# Binder substitutions against a minor capsid protein

The target is a minor capsid protein, or possibly one domain of it.

Target sequence: MAMIEVNGVPVKDPAVFEWGLQDVSSSDAGRTEDTLMHKNRIAQKRKIKLAWNNPTPEETAAILQAFNAEYFYVTYPDALSGQRERREFYAGDRSAPMRNWATRYKRYTQVAFDIIER

Starting binder sequence: SIVRIDFDAMRPVVEREFARALRAAEARKGGPLSARERDRLEERVFMRVWRRFARRAMRRALREEAAESGLGHQ

This is the structural model for those sequences.
């Protein structure tokens, strides 16, 4: 069973899944009389950092192709709800530094990028 | 706050717990589970293990956030 799917298609299980919740706040976030900052939250957006360690070139291509659309639906286990959720995301800049490319066992060091909820 | 889940650490736990749950379920039924029954069981086991890992990661993230704010809680 795949831990995540993109547009209904399973993706290799990532080694790193870092789930974050970003509050979108107004510029009116101000100080209180006790010097605590108050946030005026407008929206919450999920931001998930994904990484795959030492993927093959074939695995790397599949991962990058799965996330290549401008927007895509991801089915994933959500940390806030404690359930599988399907939400729409876009990807940040991808990085895939090469390691051992000159050898028979060609591998990337890591394929990593964020996805941010639309 | 960042909730970090290590899927590589989680996978063998899911696999072991699913194998155990499958054996128990087939014993109760008196035969093999259907494909649908097996998929439902696998999903229940996966989400159970994942909630355990996520709960731990959430507590860690909250402790790290408190430490960064200088309010140090134990």
């Amino acid at each position: 069973m795949a831990m995540i799917e993109v547009n209904g298609v399973p993706v290799k299980d990532p080694a790193v899944f870092e789930w974050g919740l970003q509050d979108v706040s107004s510029s009116d976030a101000g100080r209180t009389e006790d010097t605590l900052m108050h946030k005026n939250r407008i929206a919450q957006k999920r931001k998930i950092k994904l990484a795959w360690n030492n993927p093959t070139p074939e695995e790397t291509a599949a991962i990058l192709q799965a996330f290549n659309a401008e927007y895509f639906y991801v089915t994933y286990p959500d940390a806030l709800s404690g359930q599988r959720e399907r939400r729409e995301f876009y990807a940040g800049d991808r990085s895939a530094p090469m390691r051992n490319w000159a050898t028979r066992y060609k591998r990337y060091t890591q394929v990593a990028f964020d996805i941010i909820e639309r | 706050s960042i909730v970090r889940i290590d899927f590589d650490a989680m996978r063998p736990v899911v696999e072991r717990e699913f194998a155990r749950a499958l054996r128990a379920a087939e014993a109760r039924k008196g035969g093999p589970l259907s494909a649908r029954e097996r998929d439902r069981l696998e999903e229940r086991v996966f989400m159970r293990v994942w909630r355990r890992f996520a709960r731990r990661a959430m507590r860690r993230a909250l402790r790290e956030e408190a430490a960064e704010s200088g309010l140090g809680h134990q």

Nothing here is measured in a lab: all structures and binding effects are computational predictions.

1. In the model, do the binder substitutions E43D/W50K tighten or loosen the complex? They loosen it, leaving no reliable pose. On the binder's second helix, E43 forms a salt bridge with target R84, while W50 covers target P77, D78, A79 and G82. Shortening the acid or trading the ring for a charge could be responsible.

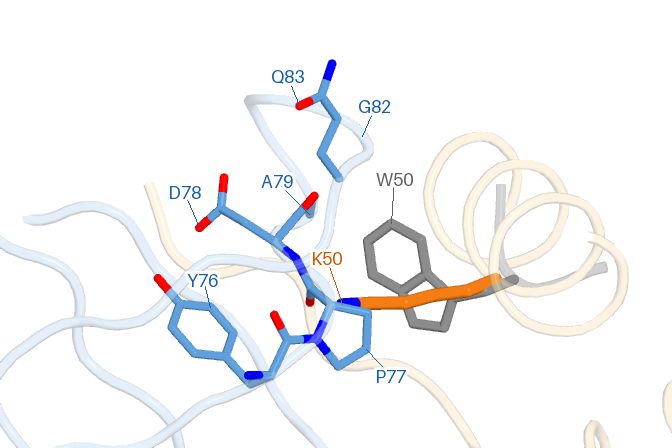
W50K laid onto the earlier pose near target P77, A79 and G82, with the old side chain gray, the new one orange and target residues blue. These views use one predicted model apiece and draw its polar contacts as dashes; the discussion ignores those that don't recur across predictions.

2. What does R4W/M47W do to predicted affinity? It lowers it, and the binder's placement becomes uncertain. R4, on the binder's strand, pairs with target E18, and M47 rests against target P77 and Q83. Tryptophan cannot keep that salt bridge and may crowd position 47, but the effects cannot be separated.

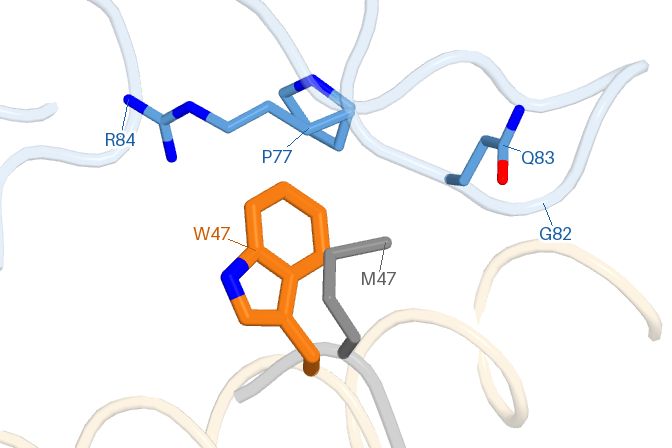
M47W beside target P77, Q83 and R84.

3. Would E42D/F46I strengthen or weaken the modelled grip? Weaken it, with no dependable pose. In the second helix, E42 touches target M1, and F46 spans target M1, M3, P77 and R84. Both replacements have less reach and suit a helix less well, so either may contribute.

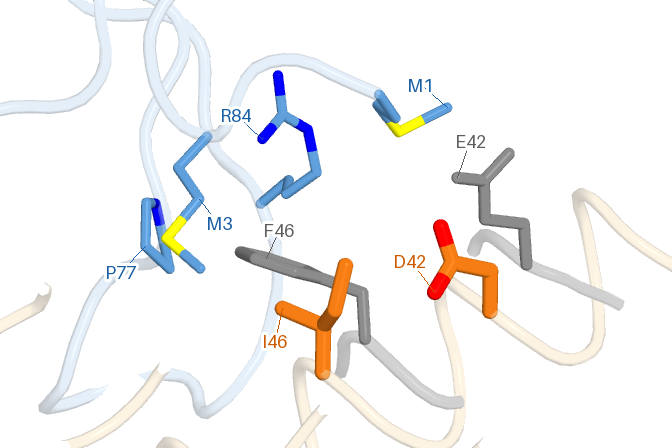
F46I and E42D near target M1, M3, P77 and R84.

4. Is I5L/R11N predicted to be harmful or helpful? Harmful, apparently, and the model cannot place the binder with confidence. I5 lies against target F17 and shares backbone hydrogen bonding with it, while R11, in the first helix, bridges to target D13. Leucine is less suited to strands, and asparagine removes the charge.

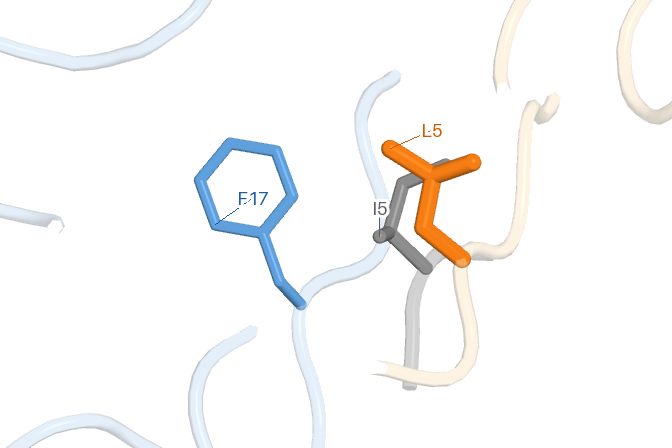
I5L beside target F17.

5. Does W50F tighten or loosen the computed complex? It tightens it. Phenylalanine keeps target P77, D78 and A79, gives up G82 and reaches F17, while binder F7 gains a backbone hydrogen bond to target A15. The smaller ring may settle more easily into this largely nonpolar patch. This variant becomes the running best.

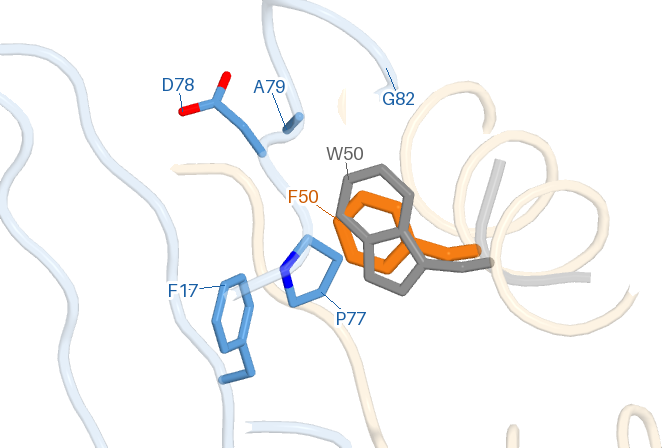
W50F among target F17, P77, D78, A79 and G82.

6. How does R11N alone affect predicted affinity? It drops sharply, and no convincing pose remains. Asparagine is short and neutral, so it cannot reproduce arginine's salt bridge to target D13. That pairing probably helps anchor the first helix.

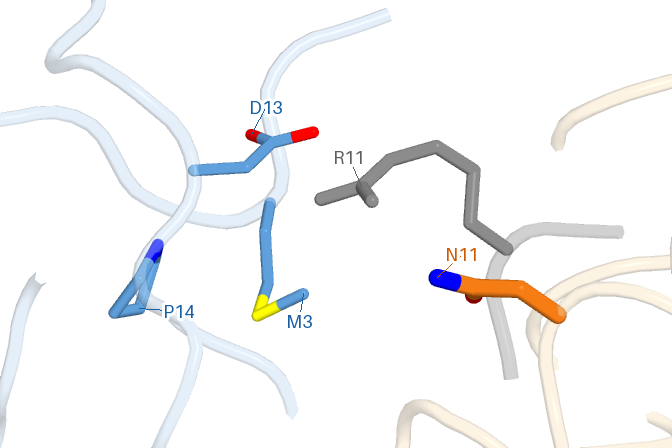
R11N near target M3, D13 and P14.

7. Would A54L firm up or loosen the predicted grip? Loosen it greatly, leaving the pose unresolved. A54, in the second helix, touches target A79. Leucine offers more nonpolar surface, but the interface as it stands may not accommodate the bulk.

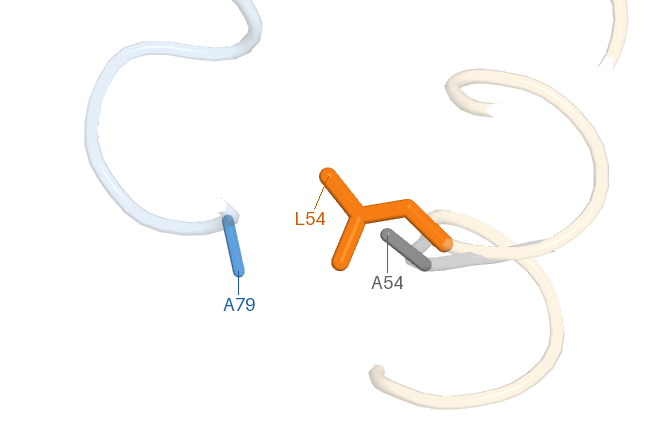
A54L next to target A79.

8. Is F46M/A54L harmful or helpful in the model? Very helpful, apparently. M46 keeps target M1 and M3 but releases P77 and R84, and L54 touches target A79. Binder F7 gains target I4 and P77, and binder M10 gains target M3, although the F7 bond to A15 and the F50 contact with F17 disappear.

Since A54L alone fares badly, flexible methionine may let the helices resettle so that leucine fits. F46M is not tested alone, and both substitutions enter the running best.

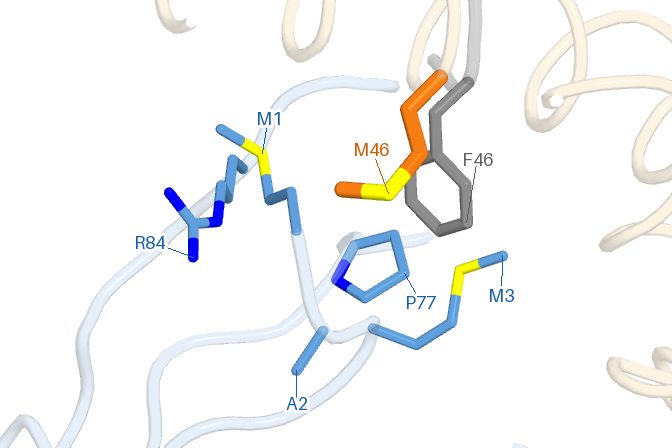
F46M near target M1, M3, P77 and R84.

9. Does L54H make the modelled complex tighter or looser? Much looser. Histidine still touches target A79, but its polar ring is probably a poorer partner for a methyl group. Elsewhere, binder R4 and F50 gain contacts, while V3 loses its packing against target W19 and E43 its salt bridge to target R84.

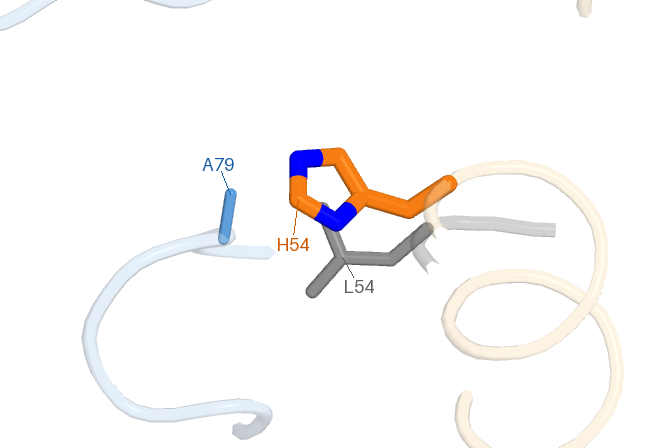
L54H next to target A79.

10. What effect does R36E have on computed affinity? None that is discernible. Neither side chain at this second-helix position makes lasting contact with the target, which probably explains why reversing the charge matters so little. Binder R11 picks up target M3, but the running best keeps R36.

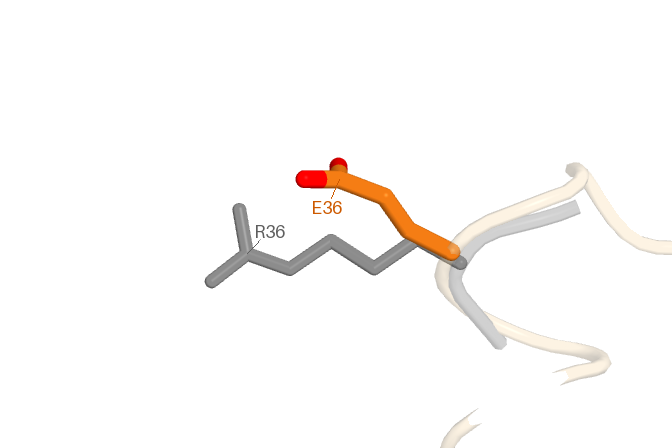
R36E, with no target residue close enough to draw.

11. Would F50D strengthen or weaken the predicted hold? Weaken it severely, with no trustworthy pose. F50 covers target P77, D78 and A79. Aspartate removes that aromatic surface and brings a negative charge toward D78, both plausible penalties.

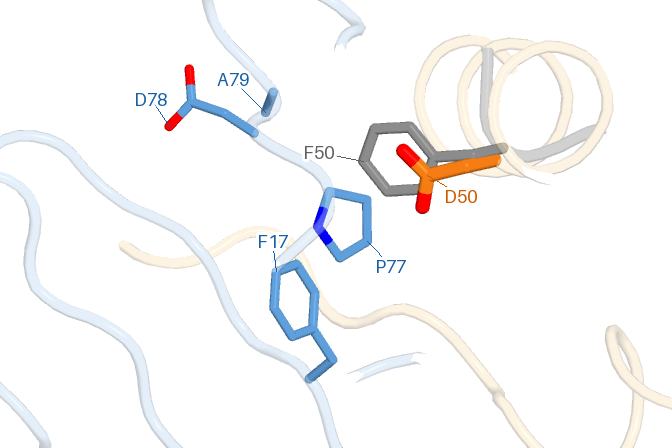
F50D laid onto the earlier pose near target F17, P77, D78 and A79.

12. Is D6I/F7I expected to harm or help? To harm, badly, and the binder has no clear placement. D6, in a loop, only grazes target A15, whereas F7 nestles among target M3, I4, P14, F17 and P77. Losing that ring is the likelier cause, though neither substitution is isolated.

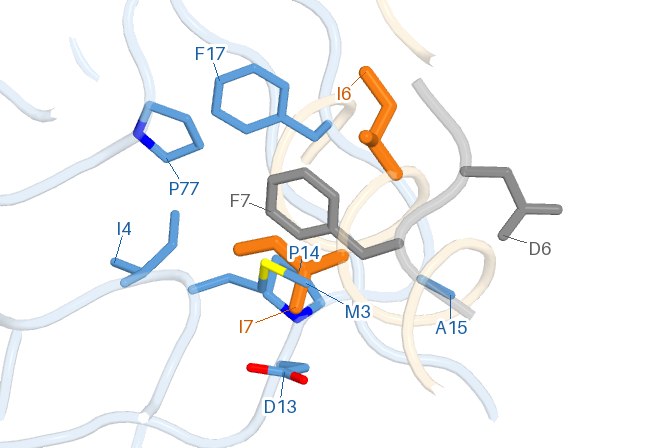
F7I and D6I laid onto the earlier pose near target M3, I4, P14, A15 and F17.

13. In the model, does R11M tighten or loosen the complex? It loosens it greatly, again without a reliable pose. In the running best, R11 bridges to target D13 and hydrogen bonds to the backbone of target M1. Methionine is long but can replace neither interaction. Together with R11N, this suggests that the charged tip matters.

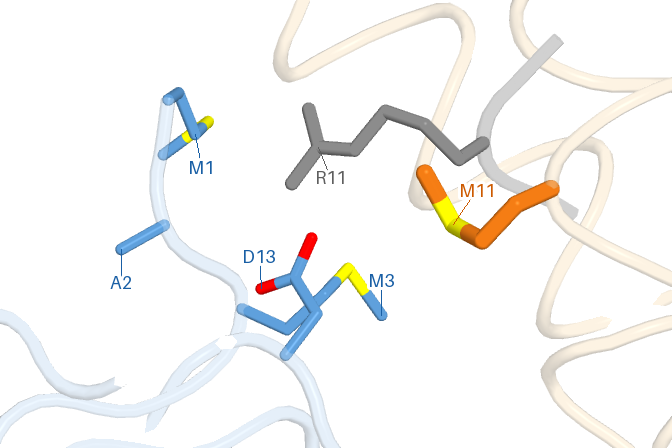
R11M near target M1, M3 and D13.

14. What does I2S do to predicted affinity? It raises it. Just before the binder's strand, isoleucine merely rests against target E18. Serine keeps that contact and adds a hydrogen bond, so a small polar residue may better suit this acidic neighbour. Binder R11 gains target M3, while binder D8 leaves target A15. S2 joins the running best.

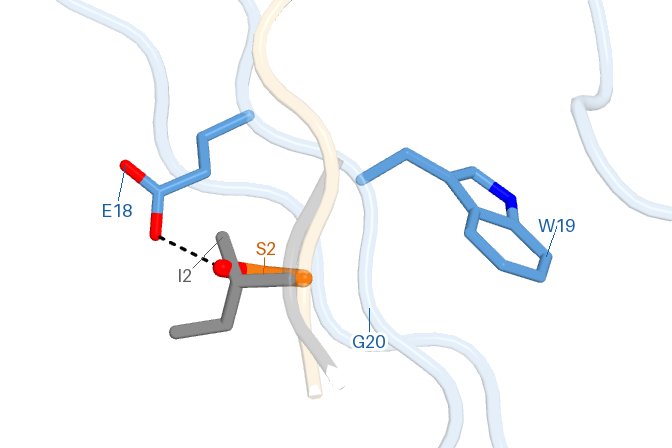
I2S beside target E18, W19 and G20.

15. Would S2I/F50W tighten or loosen the modelled grip? Loosen it considerably. Restoring isoleucine removes the hydrogen bond to target E18, while tryptophan touches the same target P77, D78 and A79 as phenylalanine, gaining nothing for its bulk. Both reverse earlier gains, so both probably contribute.

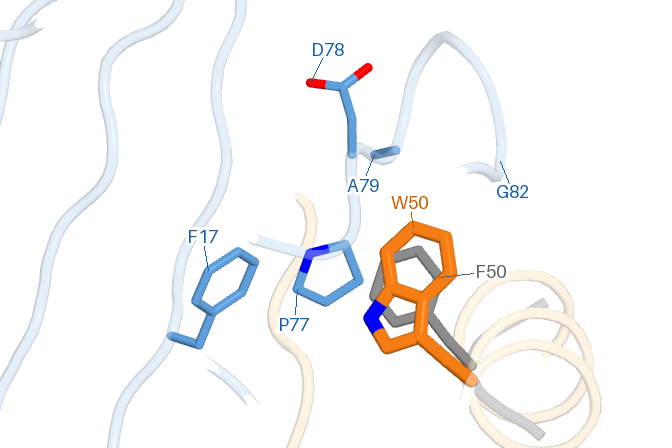
F50W near target F17, P77, D78, A79 and G82.

16. Is E43W harmful or helpful to predicted binding? Very harmful, apparently. Tryptophan still touches target M1 and R84 but cannot form the salt bridge with R84, and binder R11 loses its bond to the target M1 backbone. New packing by binder D8 and M46 does not appear to make up for those polar links.

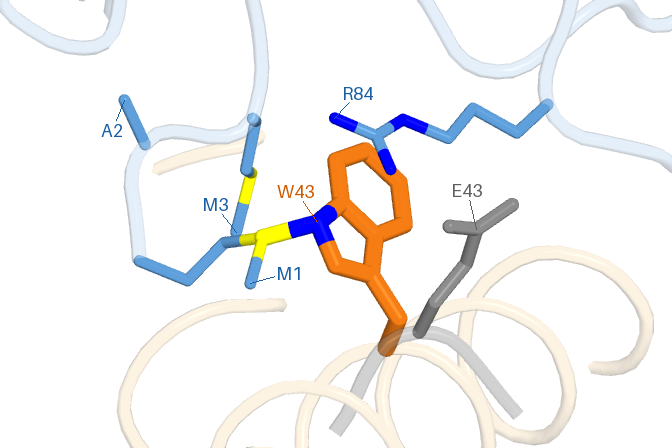
E43W near target M1, M3 and R84.

17. Does M47D tighten or loosen the computed complex? It loosens it markedly. Methionine lies across target P77, Q83 and R84. Aspartate keeps Q83 and hydrogen bonds to the R84 backbone, but loses P77. One bond probably cannot repay the lost nonpolar packing and the cost of partly burying a charge.

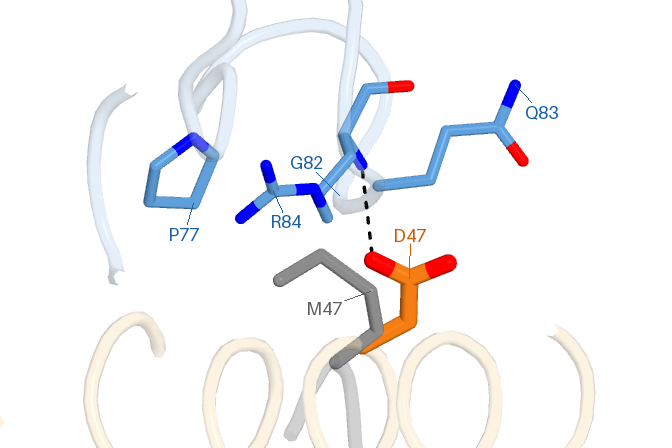
M47D among target P77, Q83 and R84.

18. How does S2G affect predicted affinity? Not noticeably. Glycine has no hydroxyl, but its backbone hydrogen bonds to target E18 instead. This suggests that a small residue able to bond with E18 is enough. The running best keeps S2.

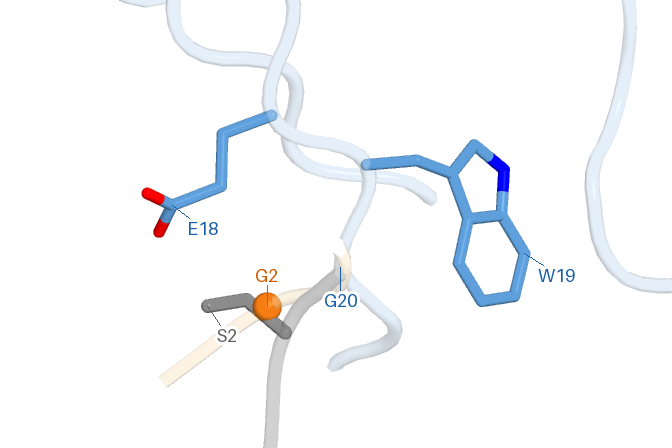
S2G beside target E18, W19 and G20.

The best design overall comes from variant 14. It carries I2S/F46M/W50F/A54L and is predicted to bind far better than the start, with a confidently modelled interface.

Final binder sequence: SSVRIDFDAMRPVVEREFARALRAAEARKGGPLSARERDRLEERVMMRVFRRFLRRAMRRALREEAAESGLGHQ

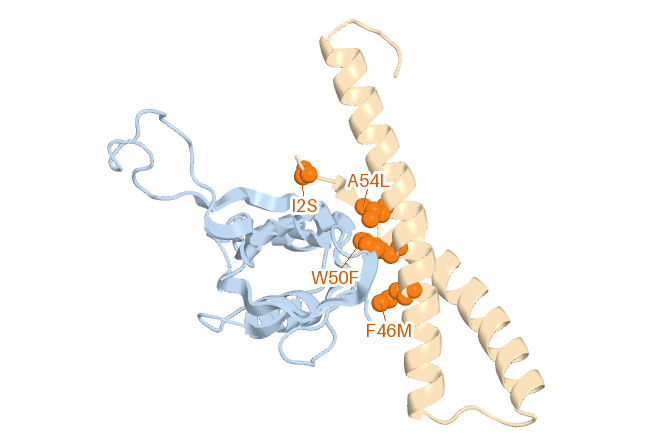
The final complex, with the target pale blue, the binder pale orange and side chains that differ from the start as orange spheres.

The predictions favor a binder that pairs its strand with the target's, through V3 and I5 against target W19 and F17, and places a small hydrogen-bonding residue at position 2 beside target E18. Its first helix uses arginine at 11 for target D13 and probably needs the F7 ring among target M3, I4, P14, F17 and P77.

On the second helix, they favor glutamate at 43 for target R84, methionine at 47 and phenylalanine at 50 over target P77, and leucine at 54 against target A79, provided methionine at 46 accompanies it. They argue against neutralizing 11 or 43, putting aspartate at 47 or 50, or histidine at 54, and adding bulk without regard to the rest of the interface.